The target is an Arm DNA-binding domain-containing protein from bacteria, and the sequence shown may be one domain of it. Domains of this type are best known from integrases, where they help grip DNA.

Target sequence: MKKENFTVTRISAYRCEDGKQQSIFWDAKTPGLGLRVTQSGSRAYVFESRLVGKTLRITIGDARVLDLGRAQLEATRLKALVGEGIHLSSRL

The binder is a nanobody, a single antibody domain that usually meets its target through three loops, CDR1, CDR2 and CDR3. Residues in both chains are numbered sequentially, so binder numbers may differ from standard antibody schemes.

Starting binder sequence: QVQLQESGGGLVQAGGSLRLSCAASGSTSGIDSMGWYRQAPGKQREFVAISWDVITLYAGSVKGRFTISRDNAKNTVYLQMNSLEPEDTAVYYCNVQISDDEYWGQGTQVTVSA

Computed backbone of the complex, before any changes:
Amino acid sequence: MKKENFTVTRISAYRCEDGKQQSIFWDAKTPGLGLRVTQSGSRAYVFESRLVGKTLRITIGDARVLDLGRAQLEATRLKALVGEGIHLSSRL
Amino acid sequence: QVQLQESGGGLVQAGGSLRLSCAASGSTSGIDSMGWYRQAPGKQREFVAISWDVITLYAGSVKGRFTISRDNAKNTVYLQMNSLEPEDTAVYYCNVQISDDEYWGQGTQVTVSA
């Protein structure tokens, strides 16, 4: 599936792929921001980053409570935080 | 697959300290990150601290007061919580990631009295 910009309509329409326990759909506008949809229908925004094959995934919040714009702001904040952490660790 | 056992919660006065522990057992090779979230009554679960490779991350509300550490030989992550405030009252959850799989503990209650 191609990345597309998240919209309120698209967020409500994403569904867990058949045969999986969860699917994650990624926002083209906000790098690292995803929507995790479980087989049971739970929907949460997540932030994901990778470093040398290791995955960091931070749960941002329930998509039924947290609106898209706030999720995008938080993902942007988390991306900056991770970037700062990588920069500092390279000096050590 | 992977079982998480949390400990160290309890009741403490404001200004006090607690240390949380979470031990991972089972199929634990390849842990990408270990960390802590918390959920106060009526609020969403929120990120607290994560240890990811050589990088540690803290929520702004706990930075400078909380310290995350790991003992990789025991597959155990710790959260040292100092200068506790009533606003830190929550159920604290351990989180472990192995590739695309995510594991959660059952939670341990932390209550900070004024």
């Amino acid at each position: 599936m191609k990345k597309e910009n998240f919209t309120v309509t698209r967020i409500s329409a994403y569904r867990c792929e058949d045969g999986k326990q969860q699917s994650i759909f990624w926002d083209a506008k906000t790098p690292g921001l995803g929507l995790r949809v479980t087989q049971s229908g739970s929907r949460a925004y997540v932030f994901e980053s990778r470093l040398v094959g290791k995955t960091l995934r931070i749960t941002i919040g329930d998509a039924r409570v947290l609106d898209l714009g706030r999720a995008q702001l938080e993902a942007t904040r988390l991306k900056a935080l991770v970037g700062e952490g990588i920069h500092l660790s390279s000096r050590l | 697959q992977v079982q998480l056992q949390e400990s160290g919660g309890g009741l403490v006065q404001a200004g006090g300290s607690l240390r949380l522990s979470c031990a991972a057992s089972g199929s634990t090779s390849g842990i990408d990150s270990m960390g802590w979230y918390r959920q106060a009554p009526g609020k969403q679960r929120e990120f607290v601290a994560i240890s990811w490779d050589v990088i540690t991350l803290y929520a702004g509300s706990v930075k400078g007061r909380f310290t995350i550490s790991r003992d990789n030989a025991k597959n155990t992550v710790y959260l040292q919580m100092n200068s506790l405030e009533p606003e830190d009252t929550a159920v604290y959850y351990c989180n472990v990631q192995i590739s695309d799989d995510e594991y959660w503990g059952q939670g341990t209650q932390v209550t900070v009295s004024a």

The site combines two surfaces of the target. One is a strand region running from Lys54 to Asp62, with Arg36 on a nearby strand; it offers positive charge, exposed backbone and the greasy residues Leu56 and Ile58. The other is helical, with Leu78, Leu81 and Val82 leading to Glu84, Ile86 and Ser89. In the starting model, CDR2 spans both surfaces, while CDR1 and CDR3 lie mostly over the strands.

Every structure and every binding effect described here comes from computation; none has been measured. Each variant below is compared with the running best, the strongest predicted design up to that point.

### Ser33Asp + Glu102Arg

When Ser33Asp + Glu102Arg is introduced, the modelled complex with the target is far weaker, so the starting design remains the running best. Binder Ser33, in CDR1, only grazes target Thr55, whereas binder Glu102, in CDR3, forms a salt bridge with target Arg36. The variant has no trustworthy predicted placement, so its new contacts can't be read. A plausible reason is charge: arginine at 102 would set positive against positive at Arg36.

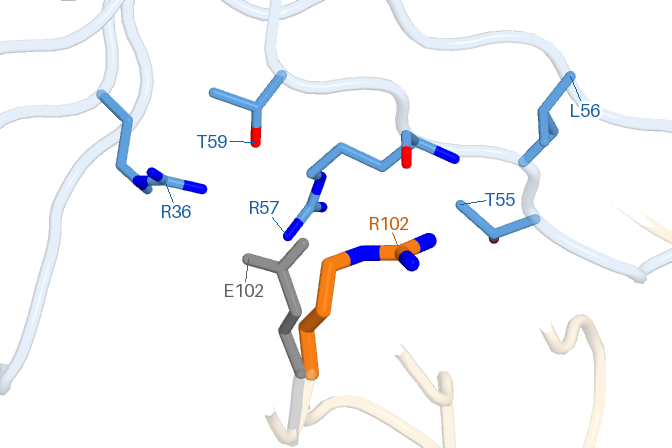
Close-up of Glu102Arg, laid onto the earlier design's pose, with the old side chain in gray, the new one in orange and target residues including Arg36, Arg57 and Thr59 in blue. In every panel, a dashed line is a polar contact in that particular model; the text follows the consensus of the predictions, so the two can differ.

### Ser33Gln + Trp52Phe

Predicted binding strength for the Ser33Gln + Trp52Phe variant is higher than for the running best, and both swaps are carried forward. In CDR1, the longer Gln33 side chain now hydrogen-bonds to the backbone of target Arg57. In CDR2, Trp52 covered a broad patch and bonded to the backbone of Thr55; Phe52 gives up that bond but still packs on target Leu51, Lys54, Thr55 and Leu56, and adds Val52. The new polar reach of Gln33 may help, but the pair can't be separated.

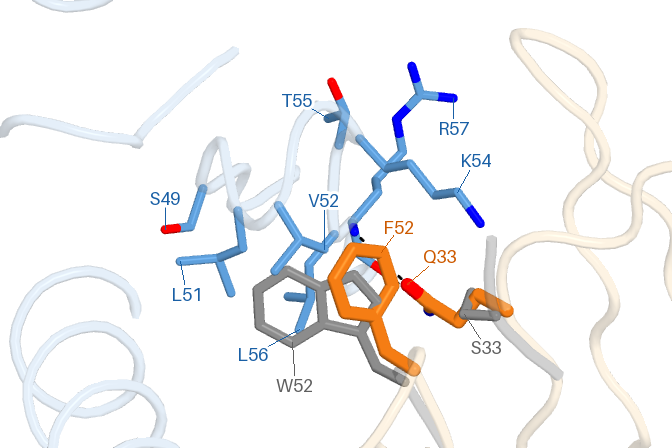
Close-up of Ser33Gln and Trp52Phe near target residues Val52, Lys54, Thr55, Leu56 and Arg57.

### Ile50Asn + Asp53Val

Once the Ile50Asn + Asp53Val variant is considered, binding is expected to fall far below that of the running best, which stays unchanged. Both positions are in CDR2. Binder Ile50 packs on target Ile58, and binder Asp53 rests against target Val52, with Lys54 close by. No reliable pose emerges for the variant, so the loss can't be traced to particular contacts. Valine does remove a negative charge near a lysine, which may be part of the cost.

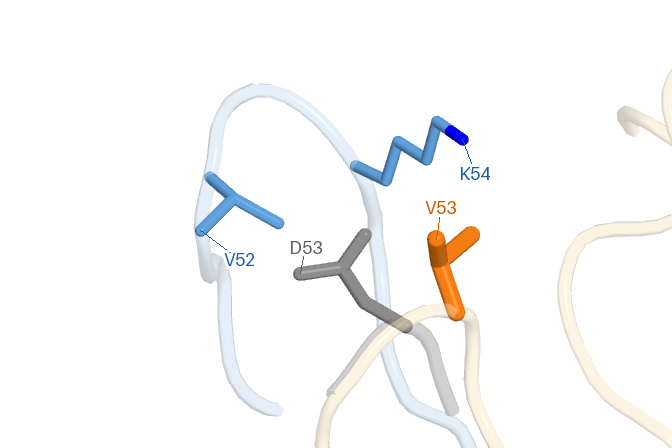
Close-up of Asp53Val, laid onto the earlier design's pose, with target Val52 and Lys54.

### Asp32Glu + Tyr58Pro

Modeling suggests that, upon Asp32Glu + Tyr58Pro, the binder loses affinity for the target, and the variant is set aside. Binder Asp32, in CDR1, holds target Lys54 through a salt bridge. Glutamate carries the same charge on a longer side chain, yet it keeps no steady contact with the target. At position 58, in CDR2, tyrosine and proline alike do little more than brush target Leu81. The lost salt bridge is the likelier explanation, though the swaps were not tested apart.

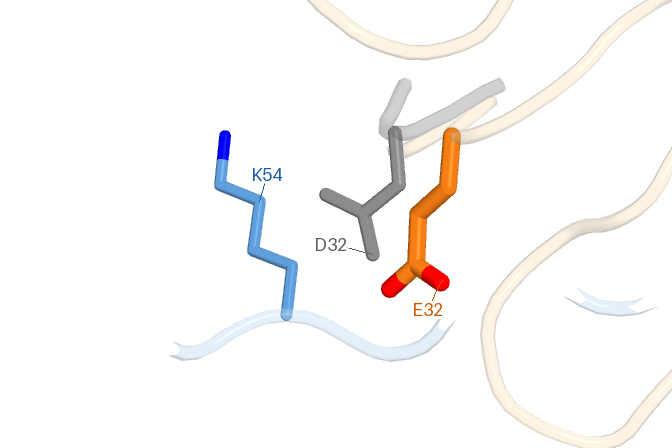
Close-up of Asp32Glu beside target Lys54.

### Leu57Ser + Tyr58Asp

The prediction for the binder is that Leu57Ser + Tyr58Asp makes it bind the target far worse; the running best holds. Leu57, in CDR2, packs on Leu81 and Val82 of the target's helical surface, with binder Tyr58 at the edge of Leu81. The variant's pose is too uncertain to show what replaces these contacts. Serine and aspartate are both polar, a poor match for a greasy patch, and that probably contributes.

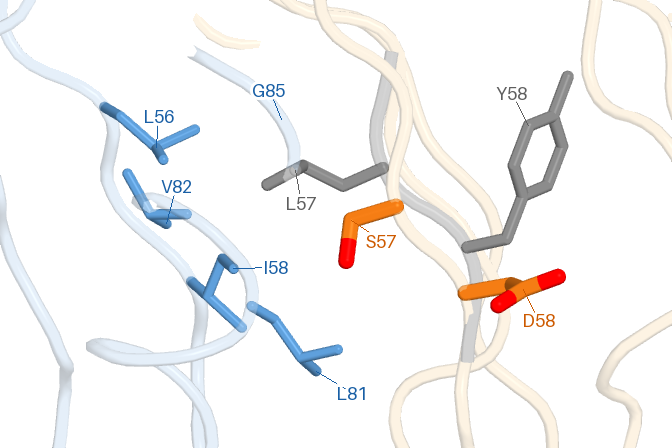
Close-up of Leu57Ser and Tyr58Asp near target residues Leu56, Ile58, Leu81 and Val82.

### Phe52Ile + Thr56Val

The likely effect of Phe52Ile + Thr56Val is that binding gets weaker, so neither swap is kept. In CDR2, Phe52 lies against five target residues, from Leu51 through Leu56. Isoleucine keeps only Lys54 and Leu56. Thr56, also in CDR2, has no steady contact, and Val56 merely grazes target Ser89. The smaller, non-aromatic side chain at 52 may cover too little surface, even though neighboring binder residues pick up a few new contacts.

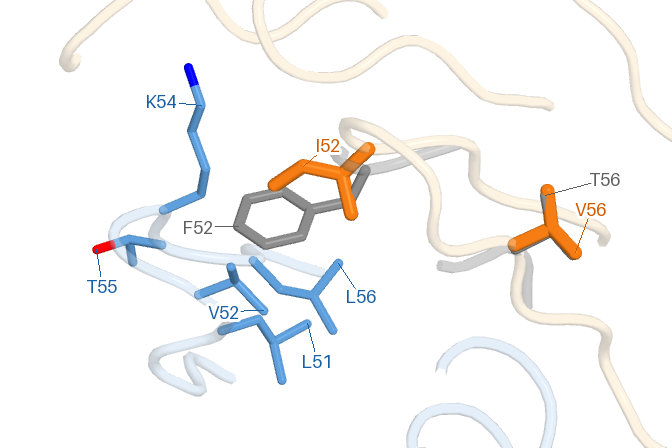
Close-up of Phe52Ile and Thr56Val near target residues Leu51, Val52, Lys54, Thr55 and Leu56.

### Phe52Gly + Ile55Ser

When Phe52Gly + Ile55Ser is introduced, the predicted complex is far weaker, and the running best is retained. Here two CDR2 anchors change together: Phe52 on the strand side, and Ile55, which packs on target Gly85 and Ile86. Glycine has no side chain to pack with, and serine is small and polar. The model finds no dependable pose, but losing greasy surface at both places is a reasonable inference for the drop.

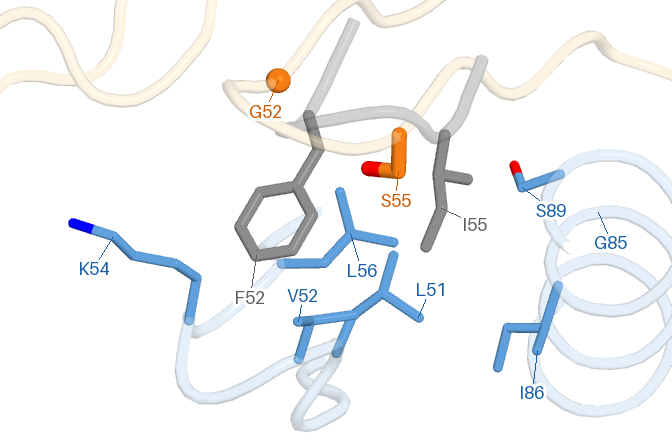
Close-up of Phe52Gly and Ile55Ser near target residues Leu51, Lys54, Leu56, Gly85 and Ile86.

### Ile50Thr + Leu57Val

Computed binding strength for the Ile50Thr + Leu57Val variant is higher than for the running best, so this variant takes its place. In CDR2, Thr50 loses the steady packing that Ile50 had on target Ile58, while the slimmer Val57 still packs on target Leu81 and Val82. Elsewhere, binder Lys63, in the framework, gains a salt bridge with target Glu84. That pairing of opposite charges may help, but the gain can't be assigned to either swap.

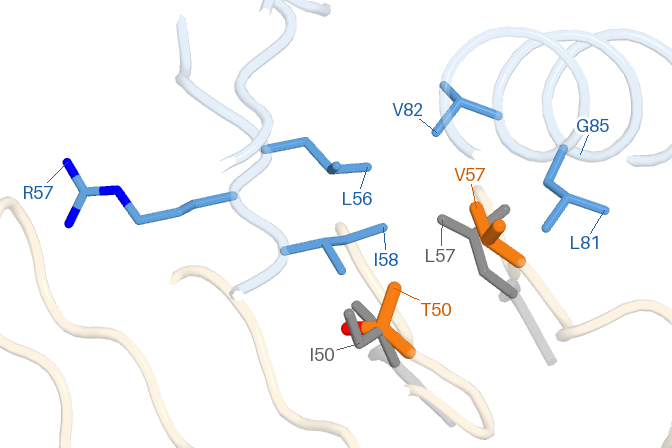
Close-up of Ile50Thr and Leu57Val near target residues Leu56, Ile58, Leu81 and Val82.

### Asp32Glu + Asp53Tyr

Once the Asp32Glu + Asp53Tyr variant is considered, binding is expected to decrease greatly relative to the running best, which is left as it was. Binder Asp32 again starts with its salt bridge to target Lys54, and binder Asp53 with its packing on target Val52. The variant gives no dependable pose. Tyrosine is bulky and lacks aspartate's negative charge, which may suit the surroundings of Lys54 poorly; how much glutamate adds to the loss is unclear.

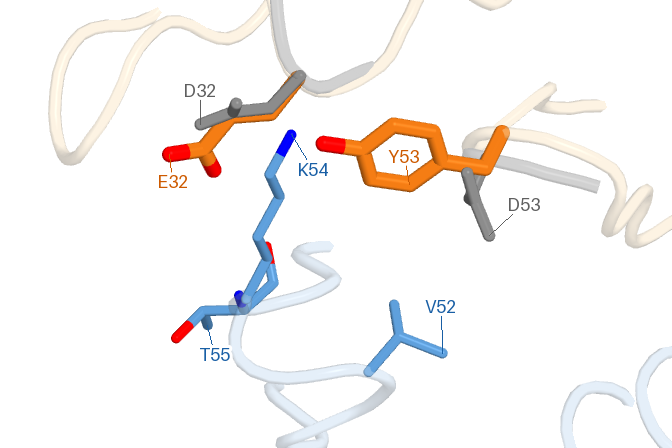
Close-up of Asp32Glu and Asp53Tyr, laid onto the earlier design's pose, with target Val52, Lys54 and Thr55.

### Val57Met + Gln97Phe

Modeling suggests that, upon Val57Met + Gln97Phe, the binder loses much of its affinity for the target, so the variant is not adopted. In CDR2, Met57 keeps Val57's packing on target Leu81 and Val82 and adds Ile58. In CDR3, Gln97 had bonded to the backbone of target Arg57; Phe97 packs on that arginine instead. Binder Asp100 even gains a salt bridge with Arg57. These contacts don't account for so large a predicted loss.

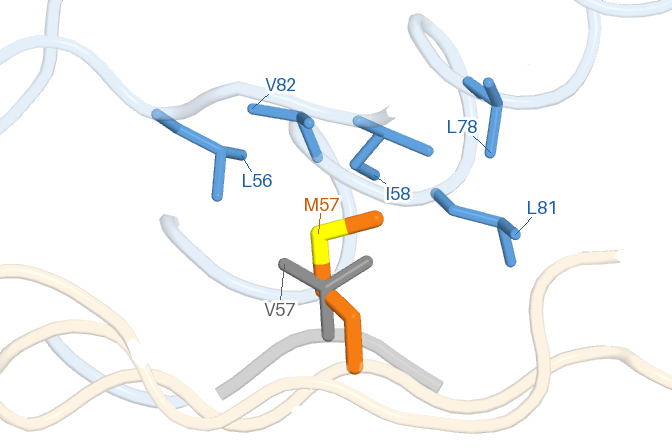
Close-up of Val57Met near target residues Leu56, Ile58, Leu78, Leu81 and Val82.

### Asp53Asn + Ile55Phe

The prediction for the binder is that Asp53Asn + Ile55Phe makes it bind the target far worse, and the running best stands. Asparagine is close to aspartate in size but has no charge. Phenylalanine is greasy like isoleucine but larger, at a spot where binder Ile55 already packs on target Gly85 and Ile86. Lost charge and excess bulk are both possible causes; without a trustworthy pose, the model can't choose between them.

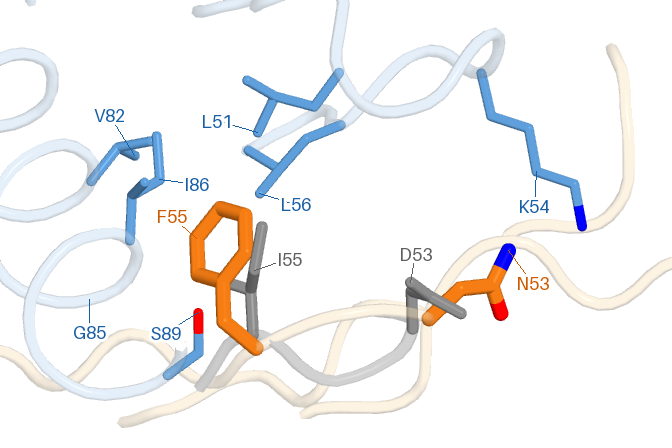
Close-up of Asp53Asn and Ile55Phe, laid onto the earlier design's pose, near target residues Lys54, Val82, Gly85, Ile86 and Ser89.

### Gln33Ser + Phe52Trp

The likely effect of Gln33Ser + Phe52Trp is that binding gets much weaker, so Gln33 and Phe52 stay. The variant restores the starting residues at both positions, within a CDR2 that has since changed at 50 and 57. Gln33 reaches the backbone of target Arg57, and Phe52 packs along target Leu51 to Leu56. The new pose is unreliable, but serine's shorter side chain probably can't replace glutamine's bond.

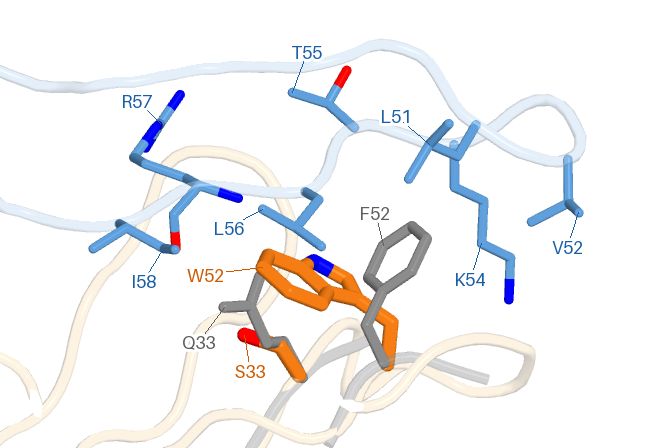
Close-up of Gln33Ser and Phe52Trp, laid onto the earlier design's pose, near target residues Val52, Lys54, Thr55, Leu56 and Arg57.

### Gln33Arg + Glu102Asp

When Gln33Arg + Glu102Asp is introduced, the modelled complex with the target is far weaker, and the variant is dropped. Binder Glu102 now does two jobs, forming a salt bridge with target Arg36 and a hydrogen bond to target Thr59. Aspartate keeps the charge but is shorter, while Arg33 brings positive charge toward target Arg57. Either change could hurt, and the uncertain pose leaves their shares unresolved.

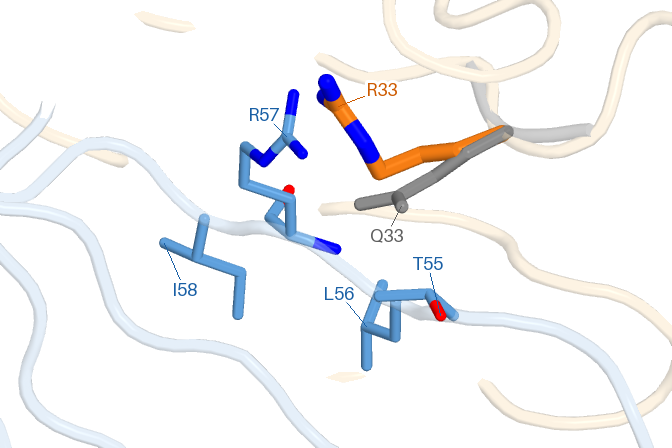
Close-up of Gln33Arg near target residues Thr55, Leu56, Arg57 and Ile58.

### Val57Pro + Tyr58Phe

Predicted binding strength for the Val57Pro + Tyr58Phe variant is lower than for the running best, which therefore remains in place. Pro57 packs on target Ile58 but no longer on Leu81 and Val82. The backbone of Phe58 gains a hydrogen bond to target Arg77, and binder Ile55 picks up Val82. Even so, Phe47, Phe52 and Asp53 each lose a packing contact. The weaker hold on the greasy helical patch is a likely factor.

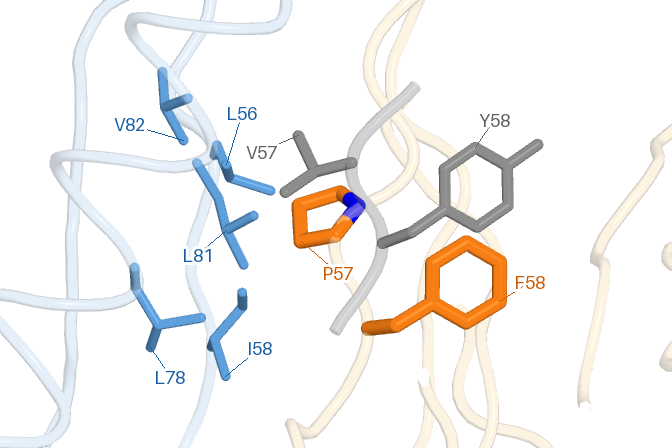
Close-up of Val57Pro and Tyr58Phe near target residues Leu56, Ile58, Leu78, Leu81 and Val82.

### Asp53Asn + Val57Leu

Once the Asp53Asn + Val57Leu variant is considered, binding is expected to drop far below that of the running best, so both swaps are rejected. Leu57 packs on the same target residues as Val57, Leu81 and Val82. Asn53, however, only skims target Val52, Phe52 loses its contact there too, and Glu102 loses its bond to target Thr59. Removing the charge at 53 may matter, but the pairing leaves this open.

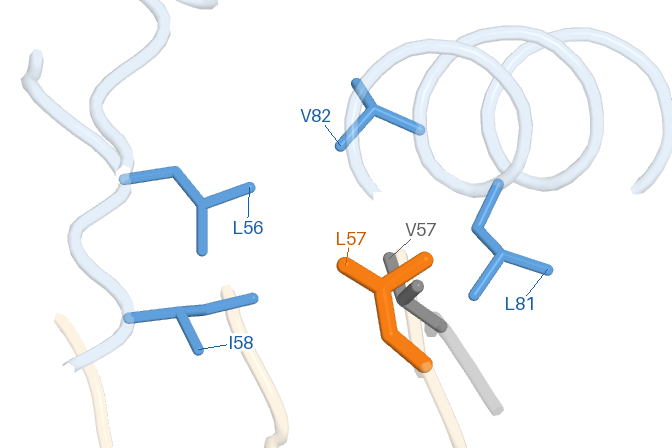
Close-up of Val57Leu near target residues Leu56, Ile58, Leu81 and Val82.

### Val54Thr + Gln97Asn

Modeling suggests that, upon Val54Thr + Gln97Asn, the binder gains affinity for the target, and the variant becomes the running best. In CDR2, Val54 only grazed target Ser89; Thr54 hydrogen-bonds to it through both backbone and side chain. In CDR3, the shorter Asn97 gives up Gln97's bond to the backbone of target Arg57 and barely meets that residue. The new polar match at Ser89 is the likelier source of the gain, though the swaps were not separated.

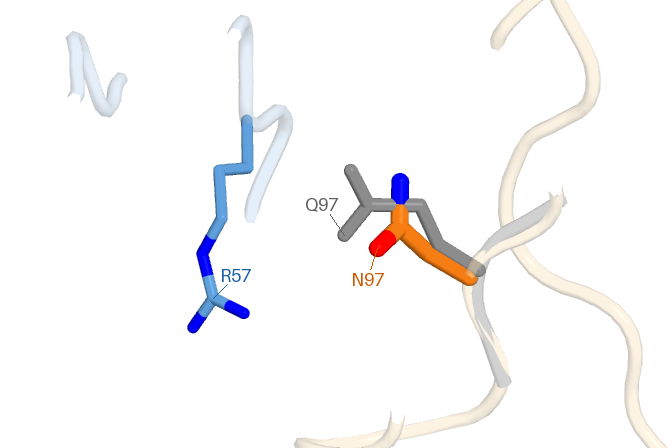
Close-up of Gln97Asn beside target Arg57.

### The overall best

The overall best is this Val54Thr + Gln97Asn variant, which also carries Ser33Gln, Trp52Phe, Ile50Thr and Leu57Val. It is predicted to bind far better than the starting design, with moderate confidence in its modelled interface.

Final binder sequence: QVQLQESGGGLVQAGGSLRLSCAASGSTSGIDQMGWYRQAPGKQREFVATSFDTITVYAGSVKGRFTISRDNAKNTVYLQMNSLEPEDTAVYYCNVNISDDEYWGQGTQVTVSA

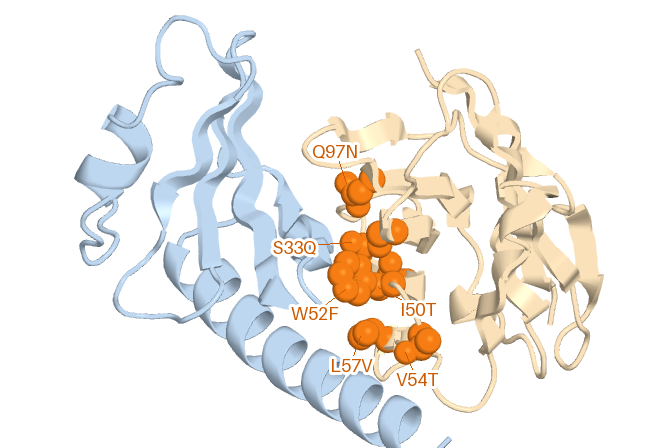
The whole final complex, with the target in pale blue, the binder in pale orange and the side chains that differ from the start as orange spheres.

### What this target wants from a binder

The predictions favor a CDR2 that grips both surfaces. At 52, a flat aromatic suits the strand side: phenylalanine does well, while isoleucine and glycine appear in weaker variants. At 55, isoleucine fits against target Gly85 and Ile86, and the variants with serine or phenylalanine fare far worse. At 57, a compact greasy residue such as valine is favored; polar serine and rigid proline look unsuitable, and methionine and leucine also appear in losing pairs despite good packing. Threonine is acceptable at 50, and at 54 it can bond with target Ser89.

Charge needs equal care. The predictions favor aspartate at 32 facing target Lys54, glutamate at 102 facing target Arg36, and lysine at 63 facing target Glu84. Changing the length or sign of the acidic side chains accompanies losses. Every variant that removes the negative charge at 53 is far weaker, so aspartate is worth keeping there. At 33, neutral glutamine, long enough to reach the backbone of target Arg57, is preferred over serine, aspartate or arginine. At 97, asparagine is tolerated and phenylalanine is doubtful.

Nearly all of this rests on paired swaps, so these are preferences to test one at a time, and then at the bench.